# Designing a minibinder for a Burkholderiales universal stress protein

Target sequence: MYKKILVPTDGTPLSEDVFAAAIDLARAIPGCQILGLSVIVPIHFSPFDGMSPATVQEHEKHLDSHAQKYVGMLKAVADTAGVPCEVLVTKSPSPSSEIVRVAKDYGCDLIFMASHGRKGLNRLFLGSETQKVLAQSTVPVLVHK

Starting binder sequence: MPRYEVEAILPDGRRVELEVSSVEEEERPDATILSLELEQDGRRLSIDLLLPRGVSAIIRPVN

The two are predicted to dock like this:
């Protein structure tokens, strides 16, 4: 039976460690594949912010370029490891809701989230985005420590 | 070394199975948390498996 792990990326420099862990997990599950997801949160500017439409468009192109770069990095690591991987870039005002939607629409069995683990506060501290995903998800959520 | 199979059963009947070297269960109001250790290619992975409402899990030793 095929298994699919959704790996959302948030574009941080620590995503490379998360990618490696996700790949290791996928290789531990027979027939597993990865769907890499980057969610772009649209920027909302009012006409009274002093921002030109061209400046807004340039910023959005920058966000898209970063999203493509991060999912591309995951794809490259997966390809090197021999793990089937597809990537997707979407736009949504709510990354947690979009993650859950994509997991459902693309038939993912697991969601793999990064931990930001604040030392000394709680052994199982969950970031706000992870908590929002867990509250909405119908599939298990894996958190890399 | 002891090994365990952890089977998560999703509300639609799908199953997710992992073989792990250790598992510890913690119940929280919003989720059950299974703290897992597994080995892949000589490396240890420490992950938490968070089970949302409607997902159940079976843990059994592997002989």
């Amino acid at each position: 039976m095929y298994k699919k792990i959704l790996v959302p990326t948030d574009g941080t420099p620590l995503s490379e460690d998360v990618f490696a862990a996700a790949i290791d997990l996928a290789r531990a599950i027979p027939g597993c594949q990865i769907l890499g997801l980057s969610v772009i949160v649209p920027i909302h500017f009012s006409p009274f912010d002093g921002m030109s439409p061209a400046t807004v468009q340039e910023h959005e192109k920058h966000l898209d370029s970063h999203a493509q770069k991060y999912v591309g990095m995951l794809k490259a690591v997966a390809d090197t490891a021999g793990v089937p991987c597809e990537v997707l870039v979407t736009k949504s005002p709510s990354p947690s809701s979009e993650i859950v939607r994509v997991a459902k629409d693309y038939g993912c069995d697991l969601i793999f989230m990064a931990s930001h683990g604040r030392k000394g506060l709680n052994r199982l501290f969950l970031g706000s985005e992870t908590q929002k995903v867990l509250a909405q998800s119908t599939v298990p959520v894996l958190v890399h420590k | 070394m002891p090994r365990y199979e952890v089977e998560a059963i999703l509300p639609d009947g799908r199953r997710v199975e992992l073989e792990v070297s250790s598992v510890e269960e913690e119940e929280r109001p919003d989720a059950t948390i299974l703290s897992l250790e597994l080995e892949q290619d000589g490396r240890r992975l420490s992950i938490d498996l968070l089970l949302p409402r409607g997902v159940s899990a079976i843990i059994r030793p592997v002989n």

All structures and binding outcomes here are computed predictions, never laboratory measurements.

## Trial 1: R14→S + R15→E

In binder strand 2, R14 formed a salt bridge with target D109 and hydrogen-bonded to target C108's backbone, while R15's backbone bonded to target K3. The pair appeared to leave predicted affinity lower. No reliable placement emerged. Serine cannot supply the salt bridge, though either edit could have been responsible.

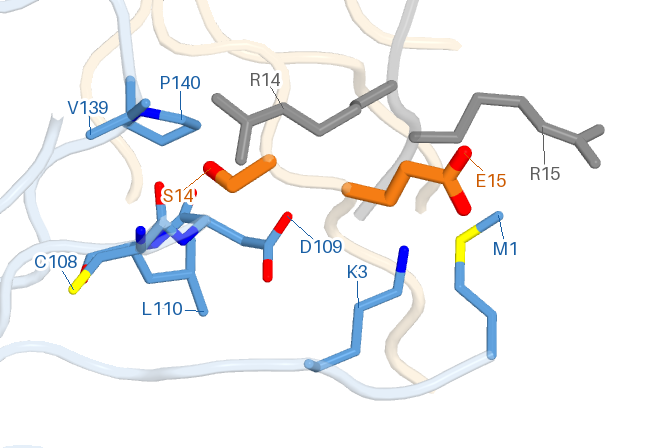
R14→S + R15→E overlaid on the earlier pose near K3, C108 and D109, with old side chains gray, new ones orange and target residues blue. Only one of the repeated predictions is pictured each time, with dashes for its possible hydrogen bonds; the discussion ignores those that don't recur across predictions.

## Trial 2: D41→E + S46→D

Binder loop residue D41 paired with target R27 but lay near the like-charged D24; S46, in strand 4, grazed target V143, H144 and K145. The predicted consequence was strengthened binding, and this became the current lead. E41 kept the salt bridge while avoiding D24, and D46 made a backbone-to-backbone hydrogen bond with K145. Either might have helped.

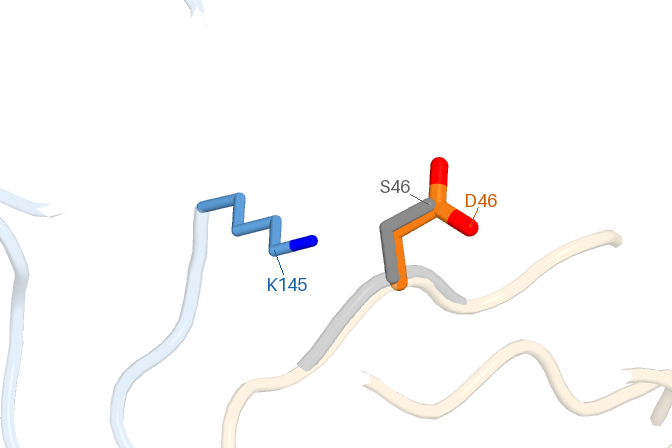
S46→D beside target K145.

## Trial 3: R14→K + A31→G + L50→M

Binder R14 held target C108 and D109, A31 in strand 3 touched target L134, and L50 in strand 4 nestled among target L126, L134, V141 and V143. The variant was flagged as probably far looser than the current lead. Its placement was uncertain, and no single edit could be blamed.

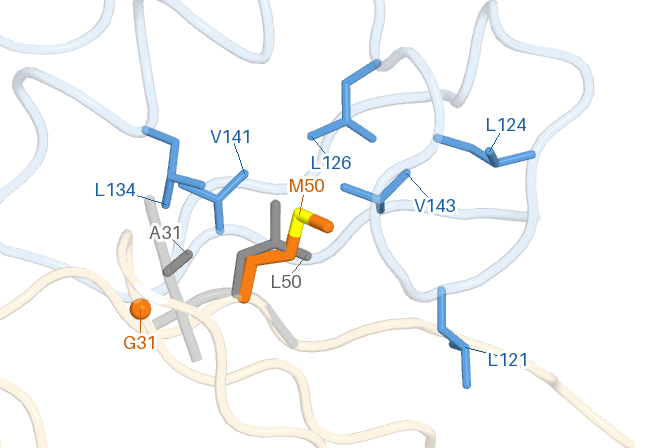
L50→M and A31→G near target L126, L134, V141 and V143.

## Trial 4: Q40→K + L45→F

Binder Q40 rested against target helix residues R27 and A28, and L45 against A21 and L25. The edits seemed to lower predicted affinity. K40 hydrogen-bonded to R27's backbone, while F45 exchanged A21 for D24. A positive charge near arginine, or a poorly fitting ring, may have outweighed the new bond.

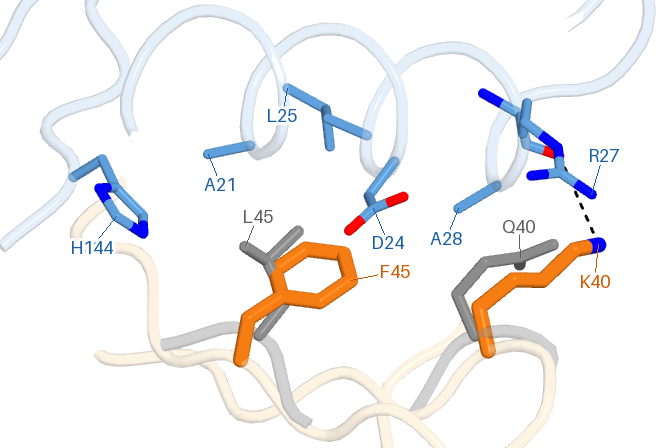
L45→F and Q40→K near target A21, D24, L25, R27 and A28.

## Trial 5: S21→T

Binder S21, in strand 2, had no persistent target contact. The modelled consequence was roughly preserved binding, and the current lead stayed. Threonine also remained clear of the target, presumably leaving its extra methyl group nothing to contribute.

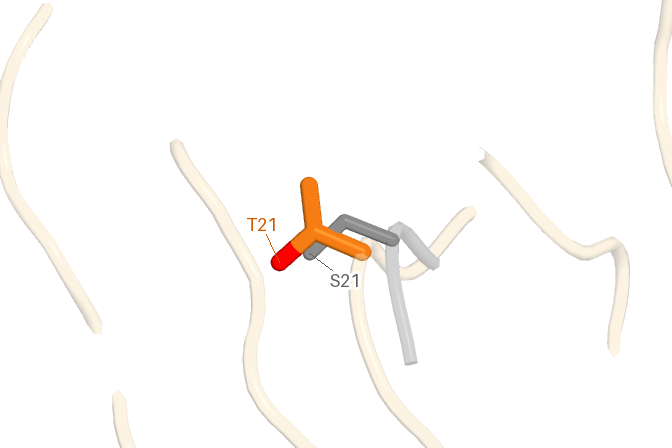
S21→T, with no target residue close enough to draw.

## Trial 6: L50→V

Binder L50 combined its hydrophobic contacts with a backbone hydrogen bond to target V141. Valine was flagged as probably looser than the current lead. The bond survived, but only target L134 remained against the side chain, and binder A31 and P52 lost their contacts with L134. Valine was likely too short to fill the patch.

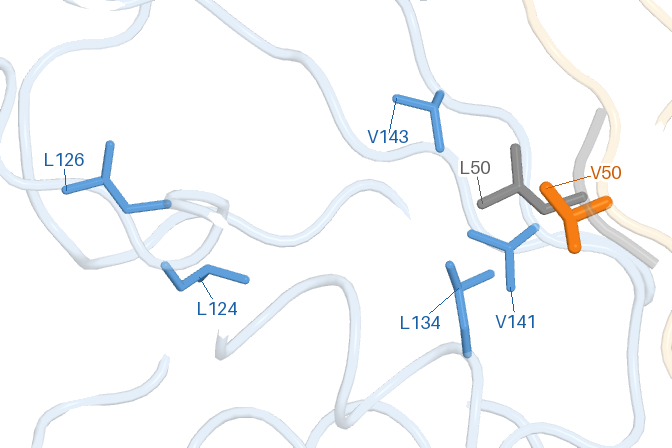
L50→V near target L126, L134, V141 and V143.

## Trial 7: L18→V

Binder L18, in strand 2, leaned on target I29. Valine appeared to leave predicted affinity much lower. The model could not place the binder reliably, suggesting that leucine's reach mattered here.

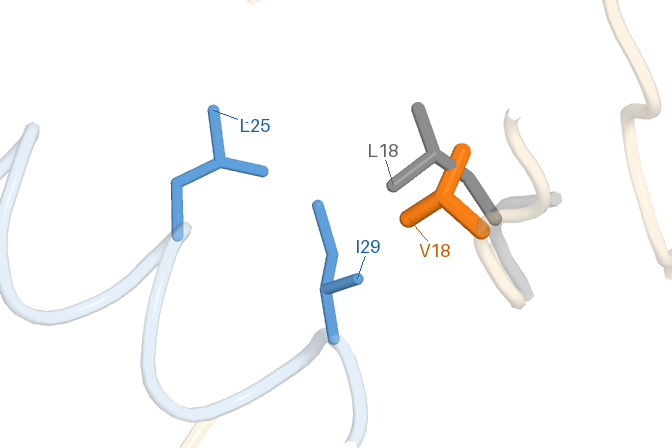
L18→V near target L25 and I29.

## Trial 8: A8→G + L38→Y + L50→N

Binder A8 and L38 only brushed target P140 and L25, respectively, while L50 occupied the hydrophobic patch around target L134. The predicted consequence was greatly weakened binding, with no dependable arrangement. Burying asparagine's polar amide was plausibly costly, but the other edits could also have disturbed the binder's strands.

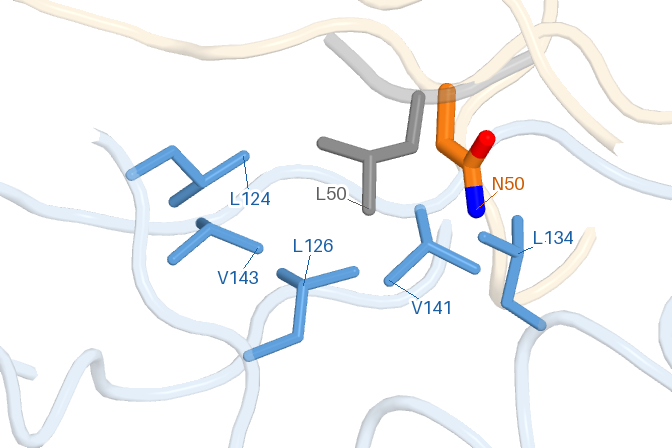
L50→N overlaid on the earlier pose near target L126, L134, V141 and V143.

## Trial 9: L18→V + R28→A + L51→M

Binder L18 touched target I29, R28 skimmed target L124, and L51 lay against target P140. The combination was flagged as probably looser than the current lead. V18 merely grazed target L25 and A28, and the other new residues made no lasting contact. The contacts did not explain why this fared less badly than L18→V alone.

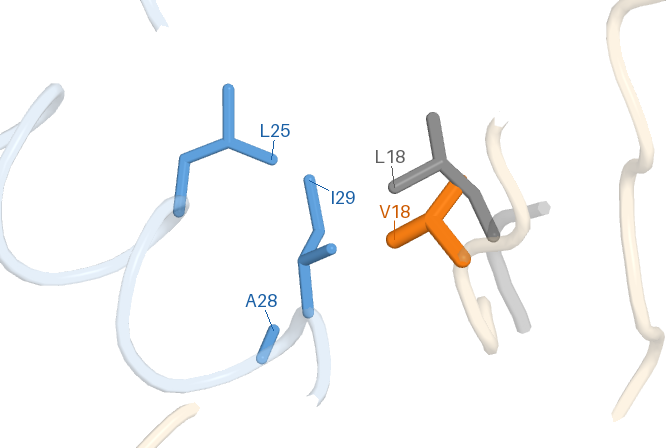
L18→V near target L25, A28 and I29.

## Trial 10: R14→Q

Binder R14 engaged target D109 and the backbone of C108. Glutamine seemed to leave predicted affinity far lower, and no convincing complex formed. It can donate hydrogen bonds but is shorter and uncharged, so polarity alone was apparently insufficient.

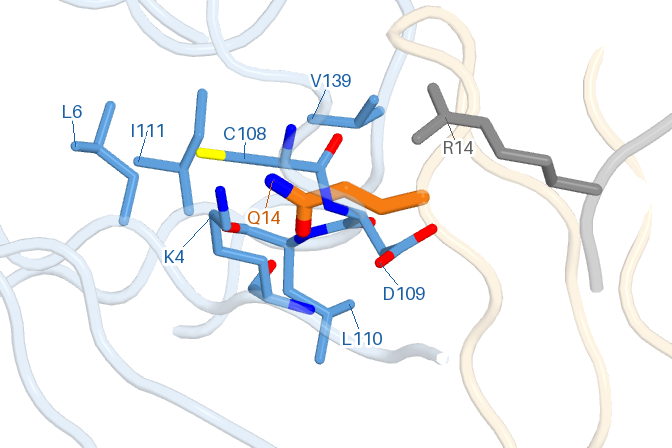
R14→Q overlaid on the earlier pose near target C108 and D109.

## Trial 11: L10→M + L18→F + L49→I

Binder L10, in strand 1, touched target V139 and P140; L18 met target I29; and L49 met target P140 and L142. The computed consequence was sharply weakened binding, without a trustworthy placement. All three replacements were hydrophobic, so shape probably mattered, though the responsible position remained unknown.

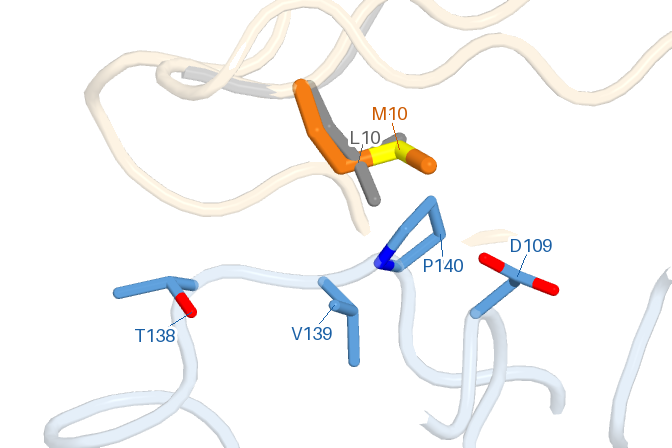
L10→M near target T138, V139 and P140.

## Trial 12: L10→Y

Binder L10 covered target V139 and P140. Tyrosine was flagged as probably looser than the current lead. It kept both contacts and hydrogen-bonded to target D109's backbone. Elsewhere, binder L18 gained target L25, while binder A31 lost target L134. The ring may have shifted the binder, but the contacts did not clearly explain the decline.

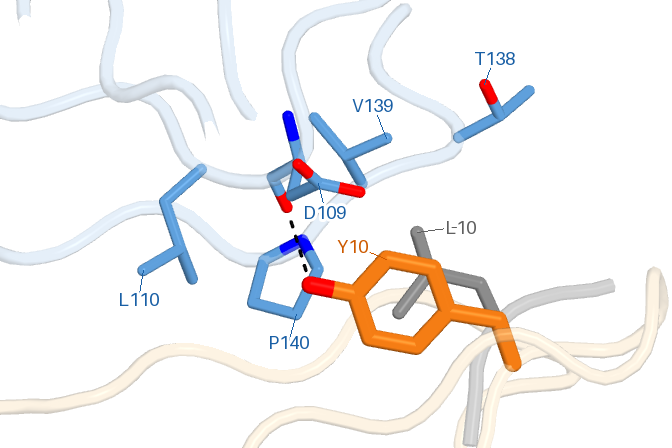
L10→Y near target D109, V139 and P140.

## Trial 13: I33→T + D48→E + L49→I

Binder I33 and D48 touched target L124, and L49 touched target P140 and L142. D48 also formed a salt bridge with target K145 and a backbone bond with V143. These edits appeared to lower predicted affinity greatly, leaving the placement unresolved. L49→I again accompanied a steep decline, but it was never tested alone.

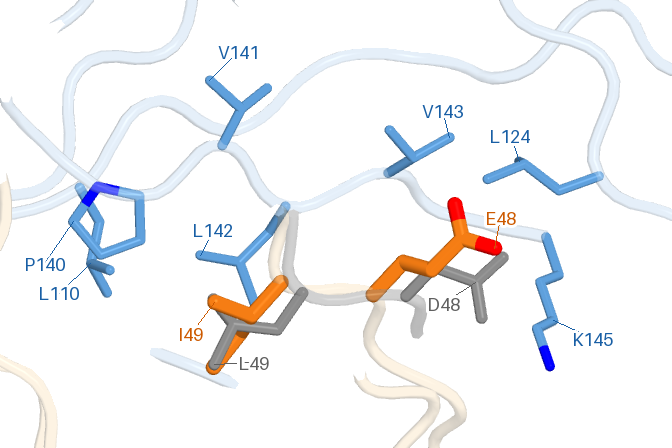
D48→E and L49→I overlaid on the earlier pose near target P140, L142, V143 and K145.

## Trial 14: R14→F

Binder R14 offered a positive, hydrogen-bonding tip to target D109 and C108. The predicted consequence of phenylalanine was severely weakened binding, with no credible docking position. Its ring supplies neither charge nor donors, which, together with the glutamine result, suggested that arginine's polar interactions were important.

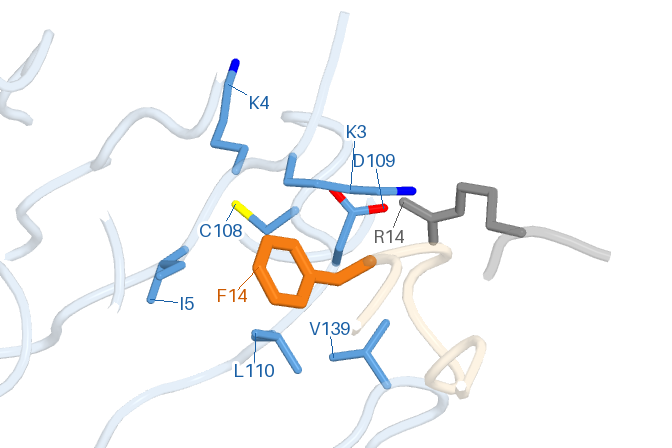
R14→F overlaid on the earlier pose near target C108 and D109.

## Trial 15: I47→L

Binder I47, in strand 4, touched target L142. Leucine was flagged as probably far tighter than the current lead, which it replaced. L47 kept L142 and reached target F112 and H144, although binder L49 and L51 lost target P140. Moving the side chain's branch one carbon outward likely gave a better fit against those rings.

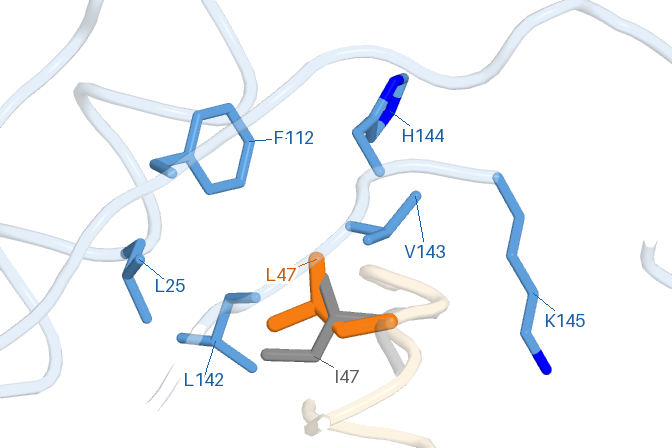
I47→L near target F112, L142 and H144.

## Trial 16: A31→Y + E41→D + L49→M

Binder A31 touched target L134, E41 paired with target R27, and L49 touched target L142. The combination seemed to leave predicted affinity higher and became the current lead. Y31 added target L126, while M49 and binder L51 recovered target P140. D41 kept the R27 bridge but again approached target D24. Broader hydrophobic coverage may have outweighed that repulsion, though no edit was isolated.

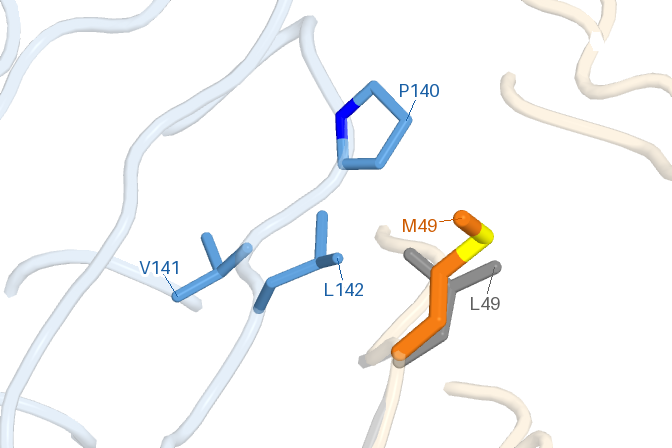
L49→M near target P140, V141 and L142.

## Trial 17: L45→M + V55→A

Binder L45 lay against target A21, D24 and L25, and loop residue V55 against target V139 and P140. The modelled consequence was greatly weakened binding. M45 kept the same partners, whereas A55 lost steady contact and binder P52 slipped off target L134. Shortening V55 was the likelier cause, though methionine could have contributed.

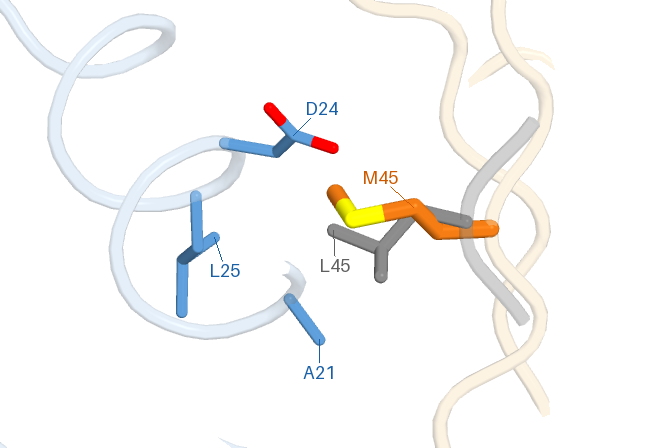
L45→M near target A21, D24 and L25.

## The resulting design

Trial 16 gave the best design overall, with a confidently modelled interface and far stronger predicted binding than the start. It carried A31→Y, S46→D, I47→L and L49→M, with position 41 back at aspartate.

Final binder sequence: MPRYEVEAILPDGRRVELEVSSVEEEERPDYTILSLELEQDGRRLDLDMLLPRGVSAIIRPVN

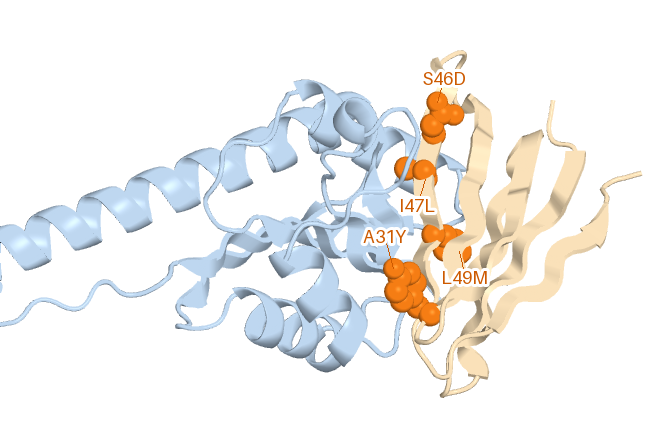
The final complex, target pale blue and binder pale orange, with side chains that differ from the start as orange spheres.

## What this target wants

The predictions favored a binder strand paired with the target's C-terminal stretch, through backbone bonds from binder 46, 48 and 50 to target K145, V143 and V141. Along it, they favored leucine at 47, against target F112 and H144, and leucine at 50, in the hydrophobic patch around target L134. Binder Y31 and M49 extended the nonpolar surface, although their support came only from a combined trial.

Around that strand, the predictions favored keeping binder L18 and L45 against the target helix, and L10 and V55 over target V139 and P140. Arginine at 14, facing target D109 and C108, was the best-supported charged residue. Binder D41, R43 and D48 also retained salt bridges to target R27, D24 and K145, respectively.

The predictions argued against replacing binder R14, shortening L18 or L50, or enlarging L10 to tyrosine. Here, neither an added hydrogen bond nor a chemically similar replacement guaranteed better predicted binding.